# A nanobody against a YCII-related domain-containing protein

Target, from Actinomycetes: MLVVELVFAPAPERLAARPAHRAALAGLHAEGQLFAAGPWADDQGALLVFVVGRERLEEILEEDPYYRRTPGVEVRSVREWSPVVGFGPRRRVSGAGC

Starting nanobody, numbered sequentially: EVQLVESGGGLVQPGGSLRLSCAASGFTISDAAMAWFRQAPGKEREFVAESTRRGKIFYGASVVGRFTMSRDDSKNTVYLQMNSLRAEDTAVYYCAAVLFGSPSLQYAYWGQGTLVTVSS

Computed backbone of the complex, before any changes:
């Protein structure tokens, strides 16, 4: 897996770009390319865990303006991560809800 | 050694045009995403344009429709054609690059900048 860490600085452009960025992340997650993503509790950065190779990650970072073309967003690092235990969905059979 | 050298800045009247050049050495621009940024006095650096390694071009909202980015692989050079210039376009313009295989996929290489002044 490739883990991307973001650092945020104060910028109104970042907050304005957030809805479109979150929609793009939801699409990647639905397609199995993104395992998880979210901001730190203090909203001063974010962590994203991708299930892609570096070539595909380069495309993702280019296509979404959030990473390199949005004031207040900086990619701090891109690191390969090999989890020993998984954070996977557990199918639950409960009531009428799915 | 990786170097980016901007040229073509100068004084121009509002409504005028300039063409900026960025000559790259130490790498082949076909192996990089290339970009233009600008910084006006007292302001943060602003994204202007990017040409991805695959040839897609993106523009900042403040310049779309007025500026055109291009590249010439035979000269290892990128250009920024700036038309319909305004006082707000006054800034130092920087060329930047993200090389293929870069650890952080960030703009790690920057030119010295070229000054564009738009005034009557």
């Amino acid at each position: 897996m490739l883990v991307v860490e973001l650092v945020f600085a104060p910028a109104p452009e970042r907050l304005a770009a957030r809805p479109a960025h979150r929609a793009a992340l939801a699409g990647l997650h639905a397609e199995g390319q993104l395992f998880a993503a979210g901001p730190w509790a203090d909203d001063q950065g974010a962590l994203l865990v991708f299930v892609v190779g570096r070539e595909r990650l380069e495309e993702i970072l280019e296509e979404d303006p959030y990473y390199r073309r949005t004031p207040g967003v900086e990619v701090r690092s891109v690191r390969e991560w090999s989890p020993v235990v998984g954070f996977g969905p557990r199918r639950r059979v409960s009531g009428a809800g799915c | 050694e990786v170097q980016l050298v901007e040229s073509g800045g100068g004084l121009v009247q509002p409504g005028g045009s300039l063409r900026l050049s960025c000559a790259a050495s130490g790498f082949t621009i076909s192996d990089a995403a290339m970009a233009w940024f600008r910084q006006a006095p007292g302001k943060e650096r602003e994204f202007v344009a990017e040409s991805t390694r695959r040839g897609k071009i993106f523009y900042g909202a403040s310049v779309v429709g007025r500026f055109t980015m291009s590249r010439d692989d035979s000269k290892n050079t990128v250009y920024l054609q700036m038309n319909s210039l305004r006082a707000e376009d006054t800034a130092v313009y920087y060329c930047a690059a993200v090389l293929f295989g870069s650890p952080s996929l960030q703009y790690a290489y920057w030119g010295q900048g070229t000054l564009v002044t738009v005034s009557s």

All structures and binding changes here are a computer model's predictions, not measurements.

## CDR2 and the target's helices

Round 1 takes the starting nanobody as its template. What do E50L and K56I do? Glu50 forms salt bridges with target Arg68 and Arg69, and Lys56 with target Glu63.

Result: The variant comes out far behind in the prediction, with no reliable pose. Hydrophobic side chains probably leave those target charges unpartnered.

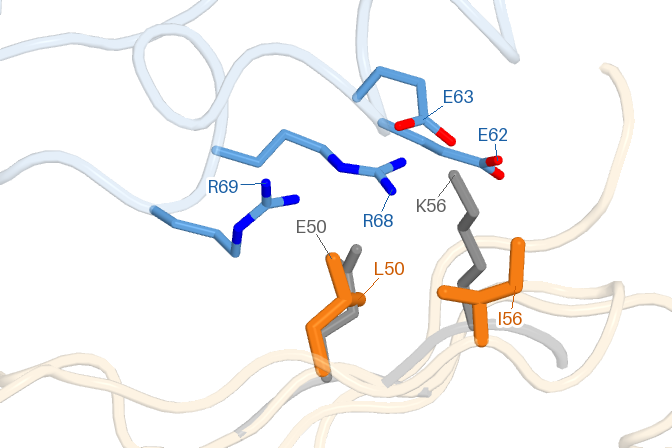
E50L and K56I, overlaid on the template's pose near target Glu63, Arg68 and Arg69, with old side chains gray, new ones orange and target residues blue. Only one of the repeated predictions is pictured each time, with dashes for its possible hydrogen bonds; the text follows the consensus of the predictions, so the two can differ.

## CDR3 and the target's strands

In round 2, how do V98P and S104G fare? Val98 rests against target Arg68, while Ser104 grazes target Val75 and Val78.

Result: The modelled interaction gets much weaker, and its geometry is uncertain. Proline restricts the backbone and glycine loosens it, so either could distort CDR3.

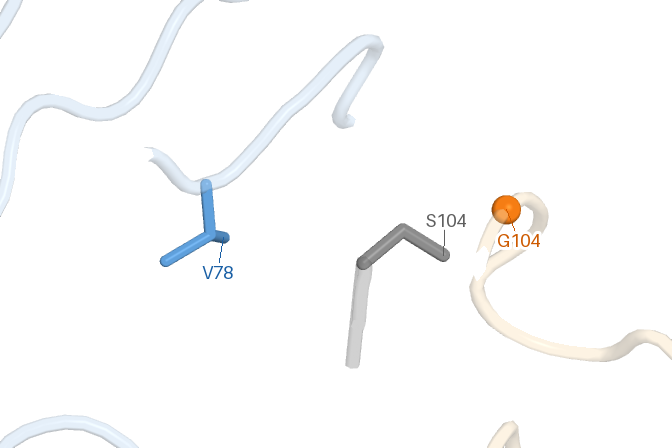
S104G, overlaid on the template's pose beside target Val78.

What about A33N and P103Y in round 3? Ala33, in CDR1, brushes target Arg68, and Pro103 brushes target Arg54 and Val78.

Result: The pair underperforms in silico. Asn33 makes only glancing contacts, though the Tyr103 backbone hydrogen-bonds to target Arg54 and other hydrogen bonds appear. The contacts don't explain the loss.

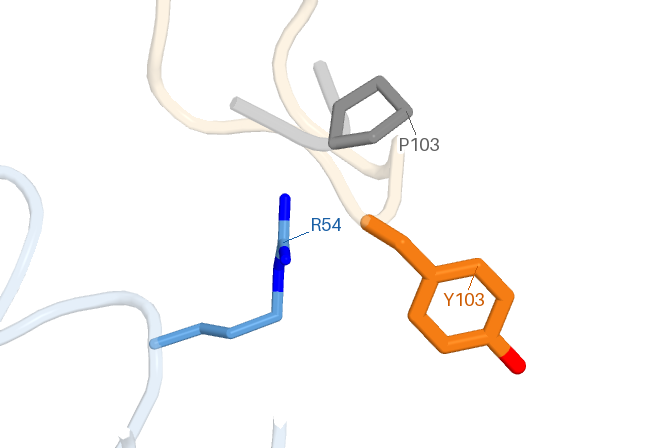
P103Y beside target Arg54.

Round 4 brings Q106R and Y107F: what follows? Gln106 lies against target Val75 and hydrogen-bonds to its backbone, and Tyr107 leans on target Arg68.

Result: The pair is predicted to be beneficial and becomes the template. Arg106 stays against Val75 and adds a salt bridge to target Glu74, while Phe107 keeps the Arg68 contact. The new charge pair is a plausible reason, though neither mutation is tested alone.

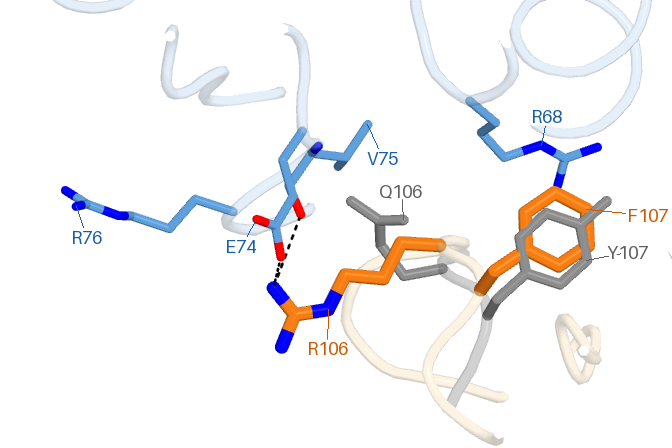
Q106R and Y107F with target Arg68, Glu74, Val75 and Arg76.

## Around the target's charged helical face

In round 5, what comes of F58Y and V98E? Phe58 sits against target Arg69, and Val98 against target Arg68.

Result: They are expected to hurt badly, and no dependable pose emerges. Glutamate might seem a match for arginine, but this position may need valine's compact, nonpolar shape.

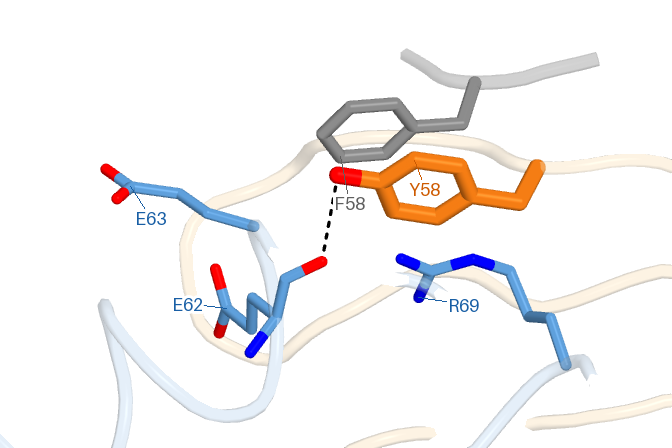
F58Y near target Glu62, Glu63 and Arg69.

How does F58Y fare with R54I in round 6? Phe58 touches target Arg69, and the binder's Arg54 forms salt bridges with target Glu55, Glu58, Glu59 and Glu62.

Result: The variant comes out behind in the prediction. Tyr58 still meets Arg69, but Ile54 has no lasting contact, and binder Arg53 loses target Glu55. Removing positive charge from this acidic patch is the likely cost.

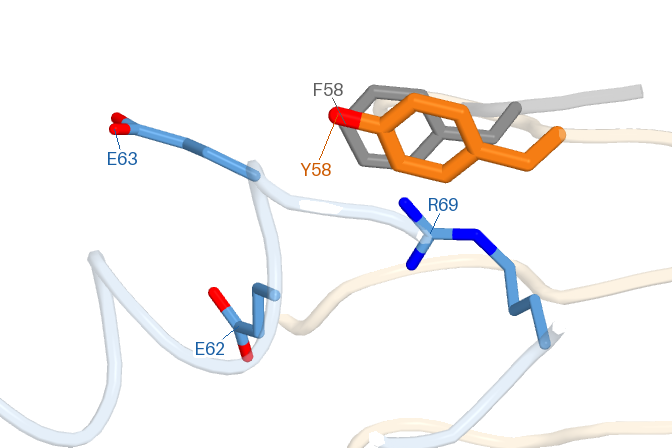
F58Y with target Glu62, Glu63 and Arg69.

What do F100Y and P103Y do in round 7? Phe100 lies on target Glu55 and Glu58, and Pro103 makes a backbone-to-backbone hydrogen bond with target Val78.

Result: The modelled interaction gets weaker. Tyr100 gains a hydrogen bond to target Arg68, but Tyr103 only skims Val78, and Arg106 loses its salt bridge to target Glu74. Proline may help hold the loop against the strand.

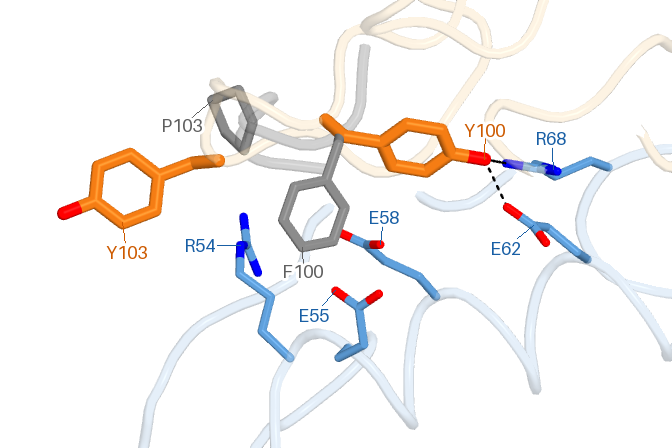
F100Y and P103Y with target Arg54, Glu55, Glu58 and Arg68.

Round 8 tries R53M and F107T: to what effect? Arg53 pairs with target Glu55 and Glu58, and Phe107 covers target Arg68.

Result: The prediction puts this variant far behind and settles on no pose. Methionine lacks the charge and threonine the broad ring, and either loss could matter.

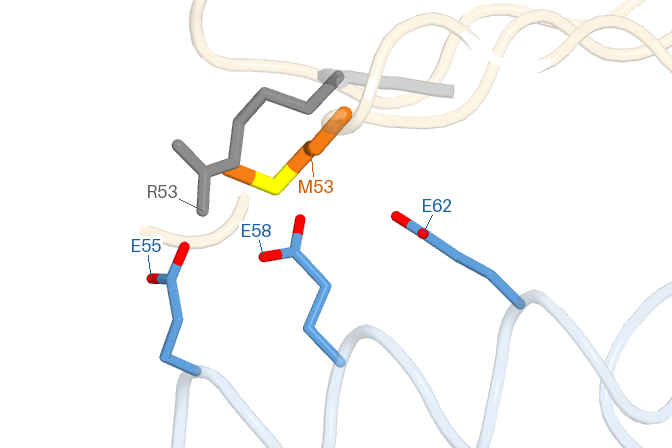
R53M, overlaid on the template's pose near target Glu55, Glu58 and Glu62.

## CDR3 around target Arg68

In round 9, what happens with V98T and S104R? Val98 contacts target Arg68, and Ser104 skims the target strand from Val75 to Val78.

Result: The pair is predicted to be strongly deleterious, with no trustworthy pose. Threonine keeps valine's shape but adds polarity, while arginine may be repelled by target Arg76.

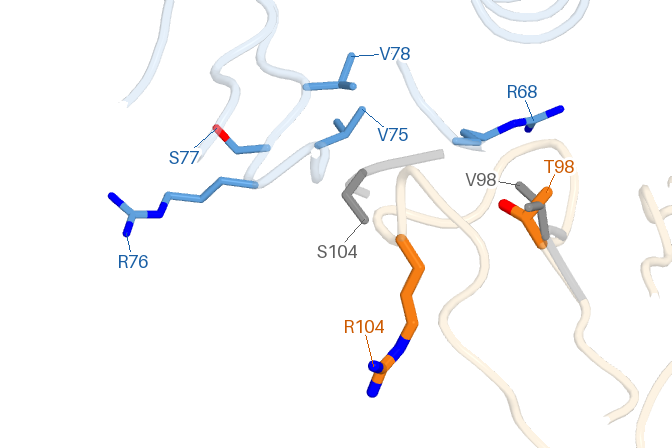
V98T and S104R, overlaid on the template's pose near target Arg68 and Val75 to Val78.

Where do A33S and L105G lead in round 10? Ala33 grazes target Arg68, and Leu105 makes hydrophobic contact with target Leu57 and Leu61.

Result: The variant greatly outperforms the template in silico and replaces it. Ser33 hydrogen-bonds to target Glu62, the Gly105 backbone to target Arg68, and Arg106 to the backbone of target Arg76. Salt bridges from Glu50 to target Arg68 and from Arg53 to target Glu58 are lost. Glycine may let the loop settle closer, but serine could equally contribute.

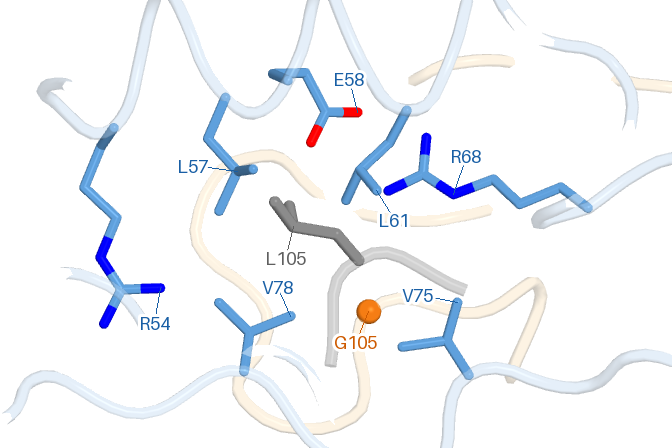
L105G among target Leu57, Leu61 and Arg68.

## Phe58 and the CDR loops

What do F58G and G105S do in round 11? Phe58 now spans target Glu62, Glu63 and Arg69, and the Gly105 backbone bonds to target Arg68.

Result: The modelled interaction gets much weaker. Ser105 adds side-chain hydrogen bonds to target Glu58 and Arg68, but Gly58 makes no stable contact, and Arg106 loses its bond to target Arg76. The missing ring probably outweighs the gains.

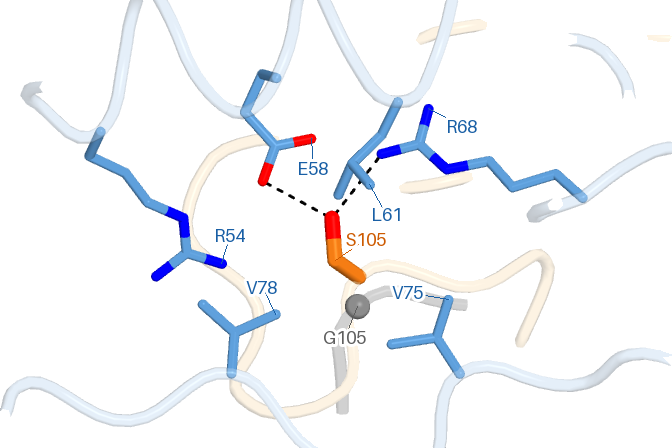
G105S with target Glu58, Leu61 and Arg68.

And F58L with G105D, in round 12? Again Phe58 starts on target Glu62, Glu63 and Arg69, and Gly105 at target Arg68.

Result: These are expected to hurt severely, and the pose is unresolved. Leucine lacks a flat face, and aspartate may sit poorly near target Leu61.

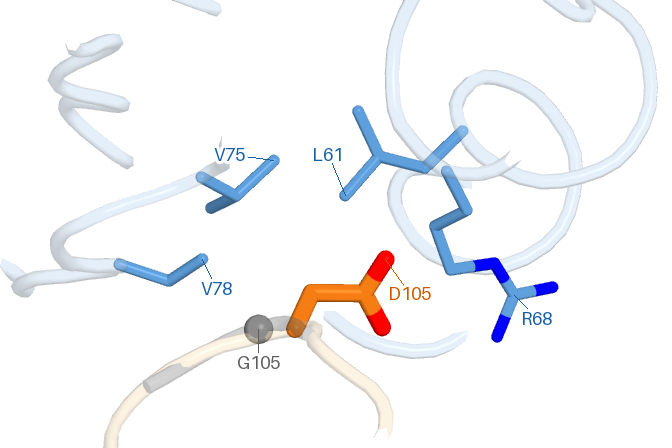
G105D, overlaid on the template's pose near target Leu61, Arg68, Val75 and Val78.

In round 13, how does F58L fare with R53Y? Phe58 covers the same patch, and Arg53 pairs with target Glu55.

Result: The variant underperforms by a wide margin in silico. Leu58 only brushes target Glu62 and Arg69, Tyr53 makes no salt bridge, and binder Glu50 lies near the like-charged Glu62. Packing and charge matching both seem to suffer.

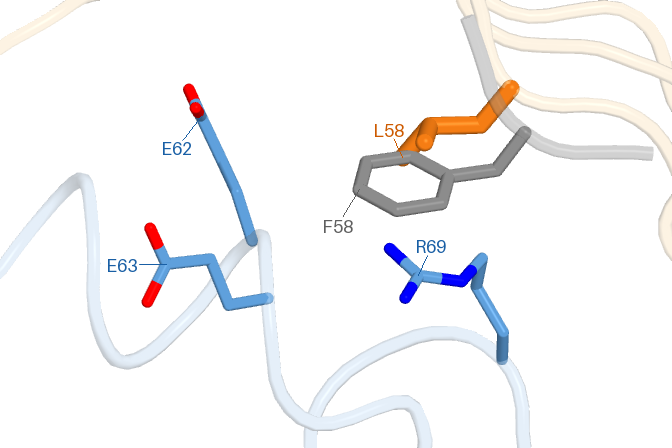
F58L with target Glu62, Glu63 and Arg69.

What follows from K56H and F100D in round 14? Lys56 pairs with target Glu63, and Phe100 rests on target Arg54, Glu55 and Glu58.

Result: It comes out far behind in the prediction, lacking a credible pose. Histidine is mostly uncharged, and aspartate would face glutamates, so both may spoil the electrostatic fit.

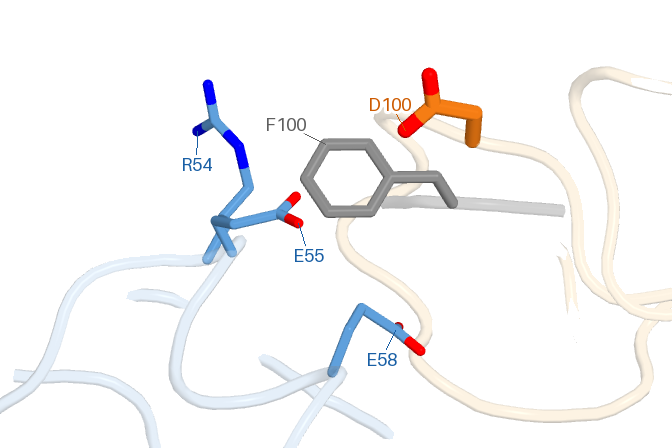
F100D, overlaid on the template's pose near target Arg54, Glu55 and Glu58.

Round 15 combines F58E and R106V: with what effect? Phe58 lies on target Glu62, Glu63 and Arg69. Arg106 pairs with target Glu74 and hydrogen-bonds to the backbone of target Val75 and Arg76.

Result: The combination is predicted to be highly deleterious, and its placement is uncertain. Glu58 on the binder would probably repel the target's glutamates, and valine cannot reproduce arginine's polar bonds.

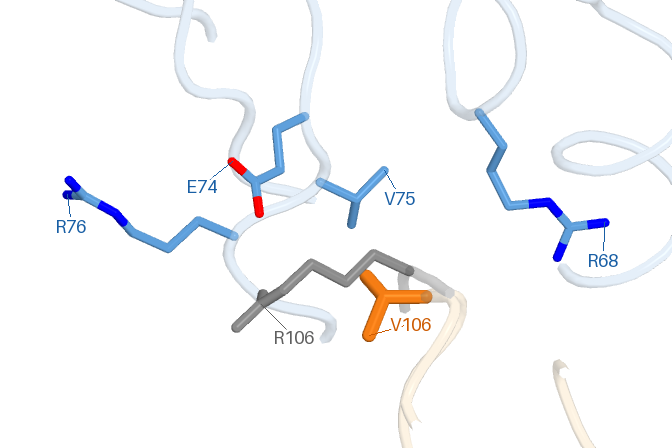
R106V, overlaid on the template's pose near target Glu74, Val75 and Arg76.

In round 16, what do S104Q and F107Y do? Ser104 lightly touches target Val75, Arg76 and Ser77, and Phe107 leans on target Arg68.

Result: They are predicted to be neutral, and the template stays. Gln104 and Tyr107 keep the same contacts. Either ring seems acceptable at 107, which points tentatively to Arg106 as the source of round 4's gain.

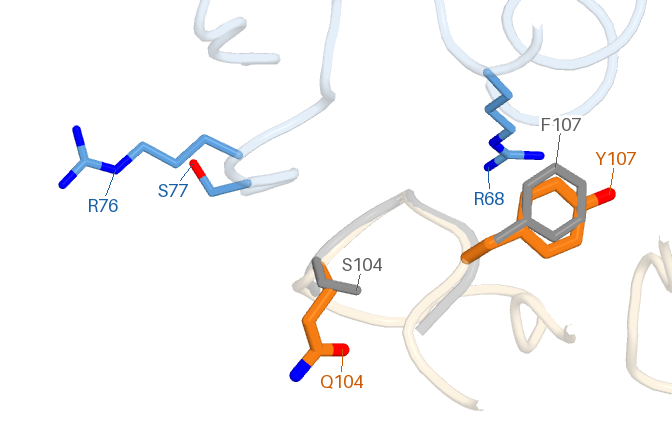
S104Q and F107Y with target Arg68, Arg76 and Ser77.

## The whole interface

The best design comes from round 10 and carries A33S, L105G, Q106R and Y107F. It comes out far ahead of the start in the prediction, with a confidently modelled interface.

Its sequence: EVQLVESGGGLVQPGGSLRLSCAASGFTISDASMAWFRQAPGKEREFVAESTRRGKIFYGASVVGRFTMSRDDSKNTVYLQMNSLRAEDTAVYYCAAVLFGSPSGRFAYWGQGTLVTVSS

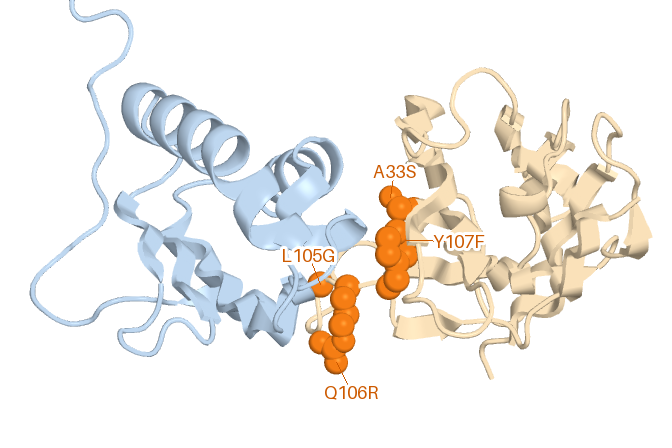
The final complex, with the target pale blue, the binder pale orange and the changed side chains as orange spheres.

What does this target want? Every mutation came with a partner, so single-position lessons are inferences. The predictions favor positive charge at binder positions 53, 54 and 56, facing target Glu55, Glu59 and Glu63, with Glu50 opposite target Arg69. They favor Phe58 across target Glu62, Glu63 and Arg69, Phe100 on target Glu55 and Glu58, and Val98 plus an aromatic residue at 107 against target Arg68.

Along the target strand, they favor Pro103 and a long, positive Arg106 that reaches both Glu74 and the backbone. Small residues, Ser33 and Gly105, supply hydrogen bonds to target Glu62 and Arg68.

The predictions disfavor stripping charge from CDR2, shrinking the aromatic side chains, replacing Val98 or Pro103, and putting acids beside the target's glutamates, even when a variant gains hydrogen bonds.